A site that mixes exposed hydrophobic side chains with acidic and basic ones poses a double problem: a binder must cover the greasy surface without stranding a charge away from water. Here that site lies across helices and loops of the ATP-dependent Clp protease adapter protein ClpS from Paracoccaceae, and the binder is a nanobody. All complexes are modeled, and the outcomes drawn from them are predictions, not measurements.

Target: MTAHWTMAADTPEDEGDFGVALDSRPKTKRPPLYKVLILNDDYTPMEFVIMVLERFFGLTHQESFELMLTVHKKGLAVVGVYSREIAETKVAQVLDMAQRHEHPLQCTMEKE

Starting nanobody: QWQLVESGGGLVQAGGSLRLSCTASGFTFSSAFLGWYRQTAGNEREWVAFILVSGSIYYADSVKGRFTISRDNAKNTVYLQMNSLKPEDTAVYYCAAGDPREGEGEHWGQGTPVTVSS

Predicted complex (target, then binder):
Amino acid sequence: MTAHWTMAADTPEDEGDFGVALDSRPKTKRPPLYKVLILNDDYTPMEFVIMVLERFFGLTHQESFELMLTVHKKGLAVVGVYSREIAETKVAQVLDMAQRHEHPLQCTMEKE
Amino acid sequence: QWQLVESGGGLVQAGGSLRLSCTASGFTFSSAFLGWYRQTAGNEREWVAFILVSGSIYYADSVKGRFTISRDNAKNTVYLQMNSLKPEDTAVYYCAAGDPREGEGEHWGQGTPVTVSS
């Protein structure tokens, strides 16, 4: 499945000089993608992290264990790459579930 | 401070069994998650089986149904019972342990080699 759409134009942004209006011309751009990240903490149970990964990111049991262990070892892990709107939804789902279970689990997103 | 010593590796025919042991010291064994990794020549270590503090157990798909992890807190020992061994199971097997409530990584033993001949 294609991770991006190729579009036919380039618009320079922040061409900072006075009077350069041509940089405002319409251009087509591929949509940006966003990484969703899960961060380690000392209080969230490992099993909860595994459940979150299975439920909201569609990972298998094995994949979820592997990512949980990566979060523990490295302090964080990328758990998926999505369009902005989907990434925002995933982050919100994780934070809501963690809050309901009174865990401090953090989840964030950043442009790829 | 964390010390892990593996034993039980060796040469075995395909279809055979081995039991690996890992004796631990220098930390509170019952508070640790424990597991086994293996490494084949020229490849990165891959996880094989883990047992968490809660007792939850996880296996890599390649070993499910053939390998069994267990822990004996009284002996500070984690075991890997390996049945129906295949040549593809040939690797150096490493014991690993960590504290889920601390942000430090895993601690490793020096490994025990297992060779499965056809």

Each round edits the template, the best design so far. Numbering is sequential along each chain, not by an antibody scheme. Residues belong to the nanobody unless marked as ClpS or target.

## Round 1

F50V/E104N scores below the starting template. In CDR2, F50 rests against ClpS F65 and L69, while E104 in CDR3 has no steady partner. Valine may be too short to reach that hydrophobic patch, though the variant cannot be placed reliably.

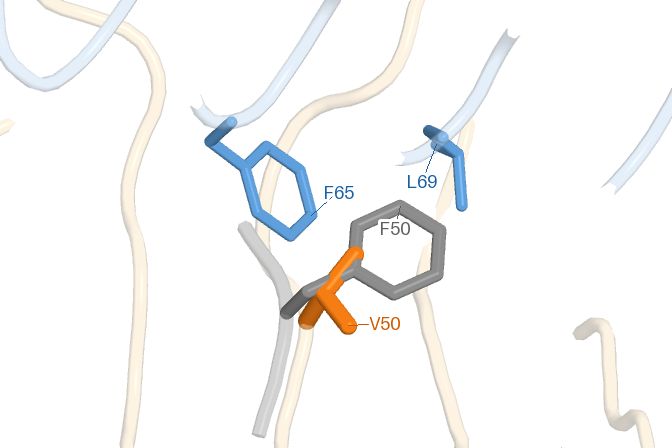
F50V beside ClpS F65 and L69, with the old side chain gray, the new one orange and target residues blue. Throughout, dashed lines are the polar contacts of just the one model drawn; some don't hold up in repeat predictions, and the text doesn't count them.

## Round 2

L52D/S56R is predicted to weaken binding greatly. L52 lies against ClpS M46 and E47, and its CDR2 neighbor S56 hydrogen-bonds to that glutamate. No dependable pose emerges, but an aspartate beside the target's carboxylate would plausibly be repelled.

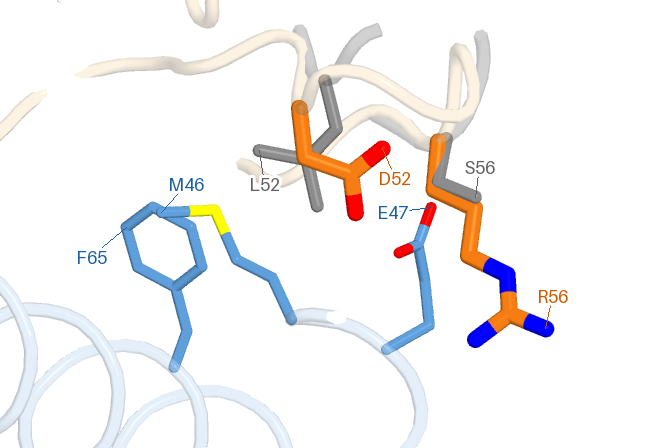
L52D/S56R, overlaid on the template's pose, near ClpS M46, E47 and F65.

## Round 3

S54K/Y58I is strongly disfavored by the calculation. In the template's CDR2, S54 hydrogen-bonds to ClpS E47, and Y58 covers target I50, H61 and F65. The variant's placement is uncertain; any attraction between lysine and glutamate apparently fails to repay the lost hydroxyl and ring.

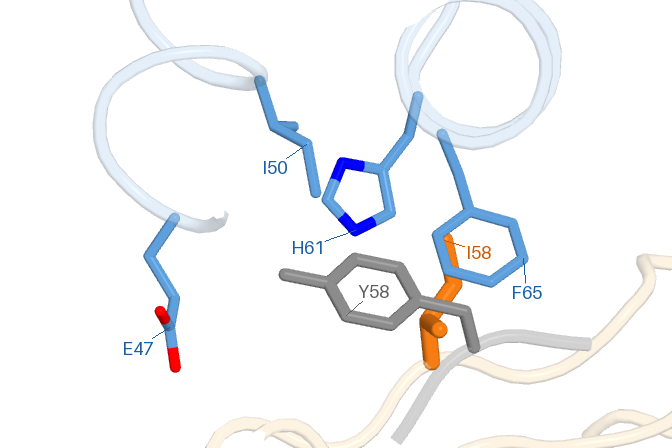
Y58I among ClpS E47, I50, H61 and F65.

## Round 4

With E102R/E106R, two charge reversals in CDR3, the nanobody is predicted to bind far worse. E102 only grazes ClpS D42 and H72, whereas E106 forms a salt bridge with target K73. Arginine could turn that pairing into repulsion, although no reliable structure confirms it.

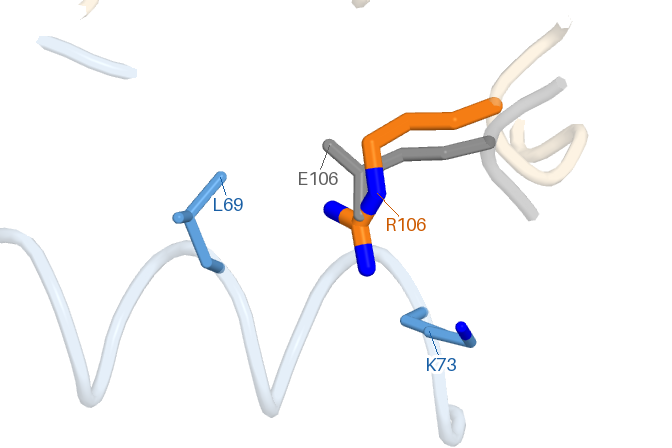
E106R near ClpS L69 and K73.

## Round 5

F33S/F50R scores far below the template. F33 in CDR1 meets ClpS M46 and H72, and F50 covers target F65 and L69. Trading both rings for polar groups probably strips away hydrophobic packing, and the model finds no convincing pose.

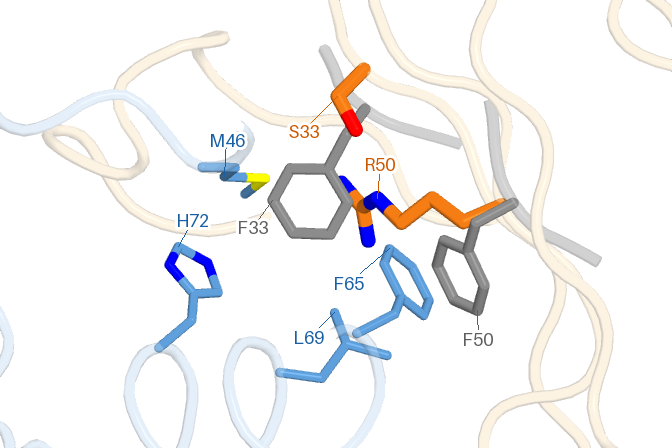
F33S/F50R with ClpS M46, F65, L69 and H72.

## Round 6

Y58L/D99Q is much less likely to bind, by the model. D99 in CDR3 merely brushes ClpS H72, so suspicion falls on position 58, where leucine lacks a flat face for target H61 and F65. The new contacts are unresolved.

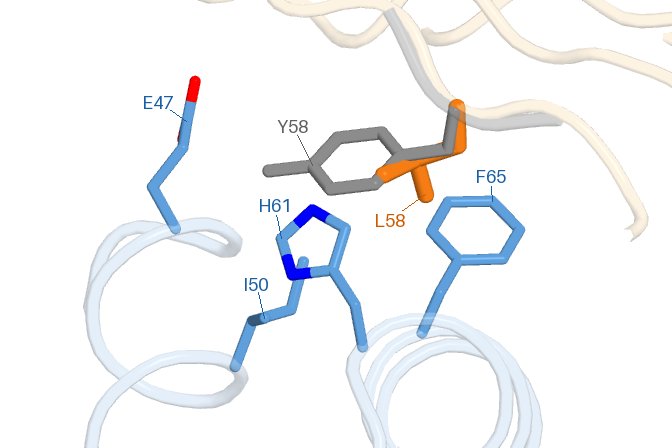
Y58L, overlaid on the template's pose, near ClpS I50, H61 and F65.

## Round 7

L52S/Y58R is predicted to weaken binding sharply. Serine offers ClpS M46 and E47 less surface than leucine, and arginine would bring charge toward target I50 and F65. Either could loosen CDR2, but the pose is too uncertain to tell.

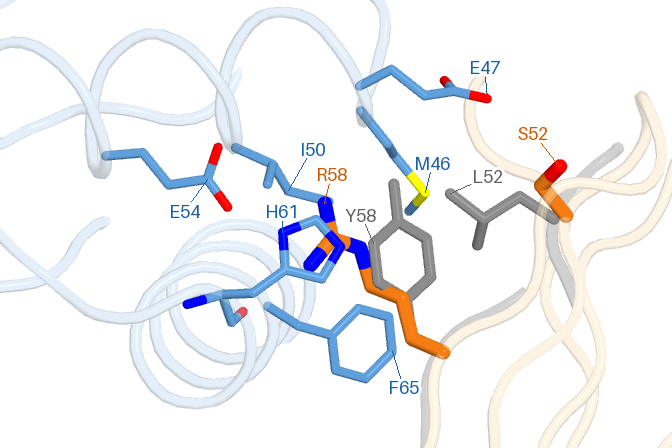
L52S/Y58R, overlaid on the template's pose, near ClpS M46, E47, I50, H61 and F65.

## Round 8

S31N/E102L scores far above the starting design and becomes the template. Position 31 in CDR1 makes no steady contact before or after. Where E102 hardly reached ClpS, L102 nestles among target N40, T44, V49, M68 and V71, while its backbone hydrogen-bonds to the backbone of target T44 and to target H72.

Leucine is the likelier cause, since it can fill a largely nonpolar pocket without burying a charge, though the edits are not tested separately. Other contacts shift too: framework W47 gains packing against ClpS L69 but loses its hydrogen bond to target E66, and F33 leaves target H72.

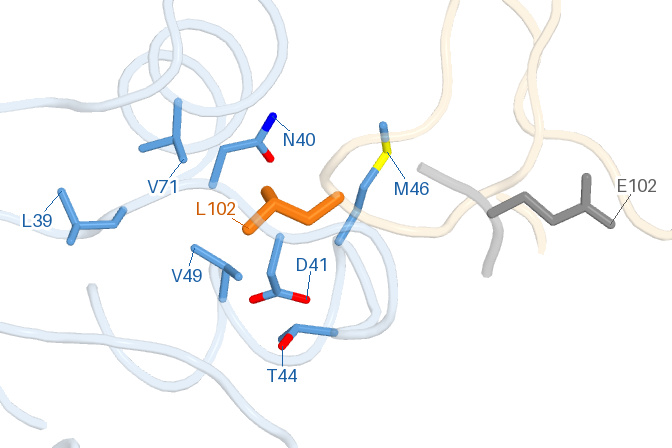
E102L, with the earlier binder overlaid on the variant's pose, among ClpS N40, T44, V49 and V71.

## Round 9

L52T/D99N is predicted to bind worse than the new template. T52 keeps leucine's contact with ClpS E47 and adds a hydrogen bond, but the S54 backbone loses its own bond to that glutamate. Position 99 still just skims target M46. The new bond may simply displace an old one, at the cost of nonpolar surface.

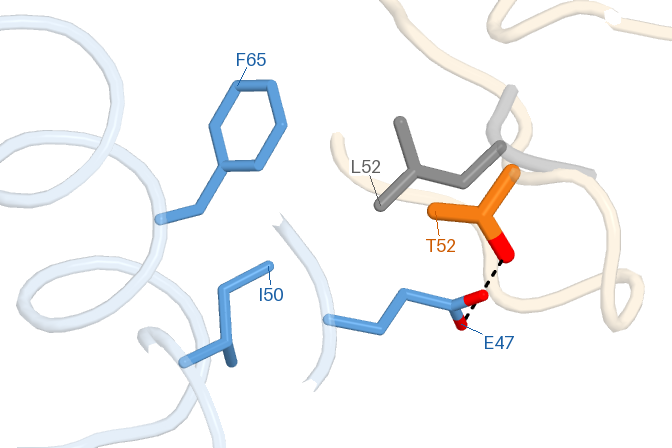
L52T beside ClpS E47, I50 and F65.

## Round 10

Y58N/L102I is heavily disfavored by the calculation. Asparagine removes the ring lying against ClpS H61 and F65. Isoleucine branches nearer the backbone than leucine and may fit the pocket poorly. Without a trustworthy pose or single edits, the effects cannot be separated.

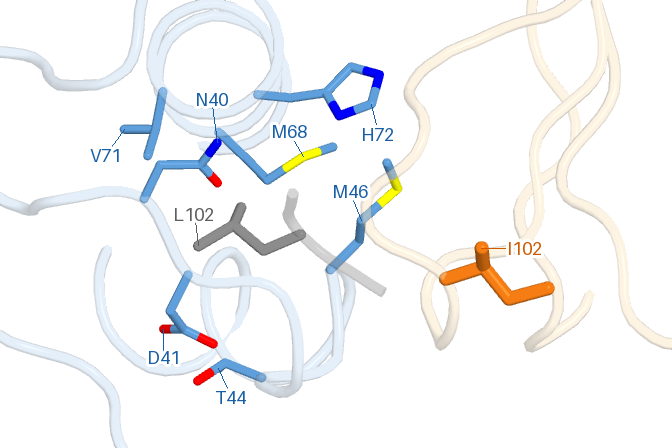
L102I, overlaid on the template's pose, among ClpS N40, T44, M68, V71 and H72.

## Round 11

Y58F/D99N is predicted to strengthen binding, and both edits join the template. F58 still covers ClpS H61 and F65 but gives up tyrosine's hydrogen bond to the histidine. N99 sheds a charge while remaining at the fringe of target M46. These contacts do not explain the gain.

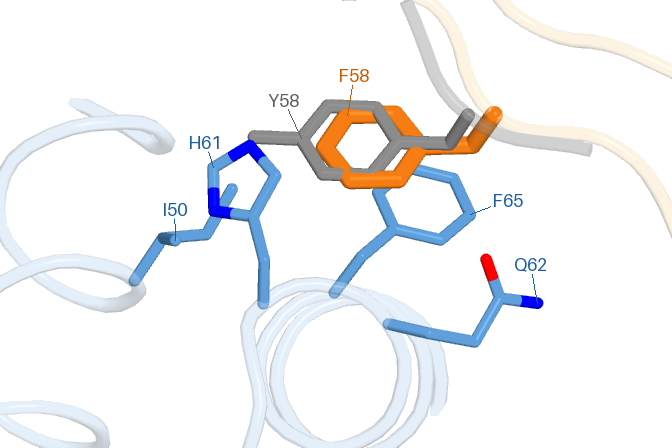
Y58F with ClpS I50, H61, Q62 and F65.

## Round 12

F33G/Y59G makes binding far less likely, by the model. F33 shields ClpS M46, and the Y59 backbone hydrogen-bonds to target Q62. Glycine could keep a backbone bond, so lost packing or a floppier CDR2 seems more plausible, though the variant has no settled pose.

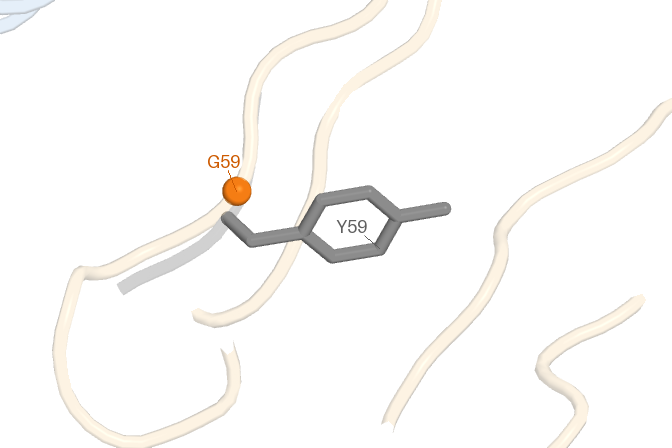
Y59G, with no target residue close enough to be drawn.

## Round 13

S56H/F58Y scores about level with the template, which is kept. Y58 regains its hydrogen bond to ClpS H61, and H56, like serine, stays at the interface's edge. The tie suggests that the hydroxyl at 58 matters little, unless the edits offset each other.

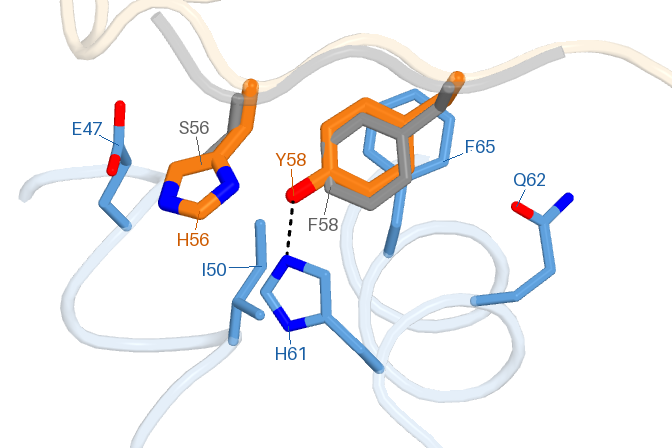
S56H/F58Y near ClpS E47, H61 and F65.

## Round 14

F33A/S54N is predicted to bind much worse. Alanine scarcely reaches ClpS M46, and N54 leans on target E47 without serine's side-chain and backbone hydrogen bonds. The E104 backbone also lets go of target H72. Both nonpolar and polar losses probably contribute.

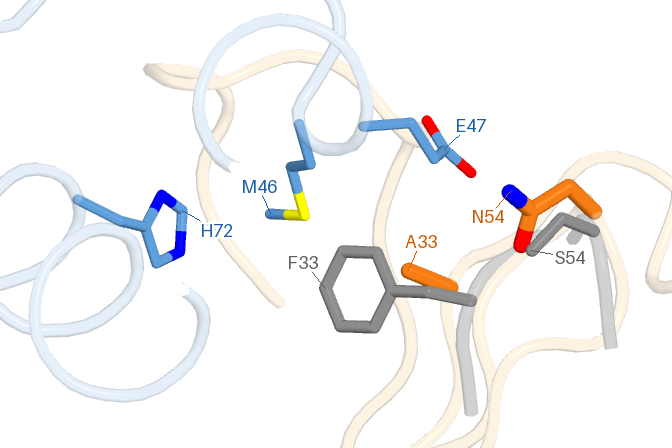
F33A/S54N with ClpS M46, E47 and H72.

## Round 15

R101F/G103L scores far below the template. R101 lies along ClpS D42 and Y43, whereas F101 meets target Y43 and P45. L103 presses against target N40, D41 and D42 but lacks glycine's backbone bond to the asparagine, and L102 loses its packing against target T44. Hydrophobic bulk beside this acidic loop seems to disturb the seating of CDR3.

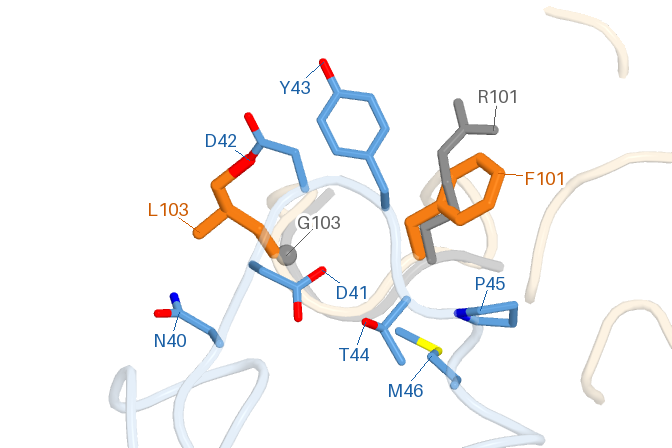
R101F/G103L along ClpS N40 through M46.

## Round 16

S56Q/G103Y is predicted to weaken binding severely. Q56 gains a hydrogen bond to ClpS H61. Y103, however, trades glycine's backbone bonds to target N40 and D41 for contact with target M46 and H72, and E104 loses its backbone bond to that histidine. Again, a large residue at 103 appears to distort the loop.

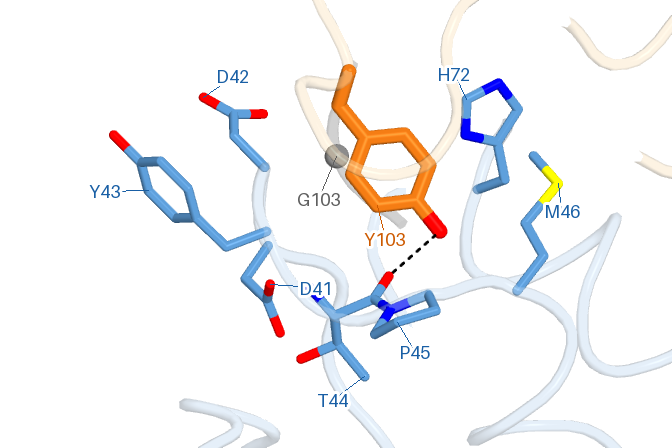
G103Y, with the template overlaid on the variant's pose, near ClpS D41, M46 and H72.

## Round 17

S54N/L102K is strongly disfavored by the calculation. Lysine would carry a charge into the pocket lined by ClpS V49, M68 and V71, and asparagine may again forfeit the hydrogen bonds to target E47. Both explanations are inferences, as the variant cannot be positioned with confidence.

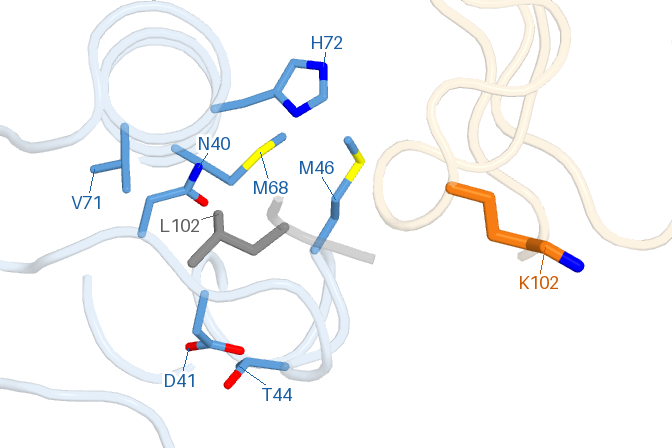
L102K, overlaid on the template's pose, among ClpS N40, T44, M68, V71 and H72.

## What the predictions favor

The best design is the round 11 template, S31N/Y58F/D99N/E102L, which scores far above the start and has a confidently modeled interface.

Final nanobody: QWQLVESGGGLVQAGGSLRLSCTASGFTFSNAFLGWYRQTAGNEREWVAFILVSGSIFYADSVKGRFTISRDNAKNTVYLQMNSLKPEDTAVYYCAAGNPRLGEGEHWGQGTPVTVSS

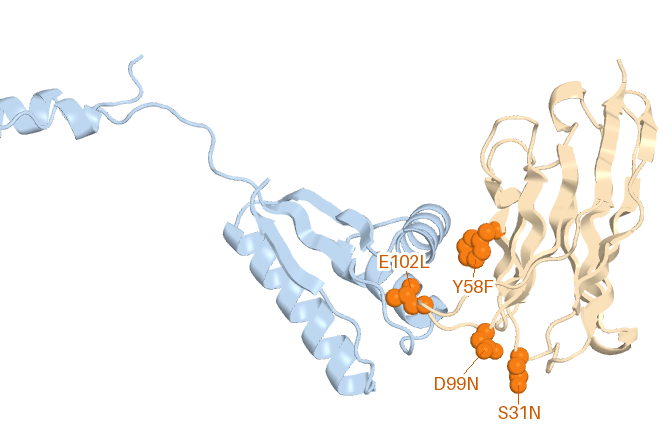
The final complex, with ClpS pale blue, the nanobody pale orange and side chains that differ from the start as orange spheres.

The predictions favor leucine at 102, seated against ClpS V49, M68 and V71, with R101 and G103 beside it and the CDR3 backbone hydrogen-bonded to the target. They also favor aromatic cover for the helices: F33 on target M46, W47 and F50 on target F65 and L69, and phenylalanine or tyrosine at 58 on target H61 and F65. Among the charged residues, ClpS E47 is met by L52 and the small hydroxyl side chain of S54, and ClpS K73 by Y37 and the acidic E106.

The calculation disfavors variants with charge at 102, bulk at 103, lost rings at 33, 50 or 58, or like charges facing target E47 or K73. Because every round pairs its edits, these preferences for single positions remain inferences.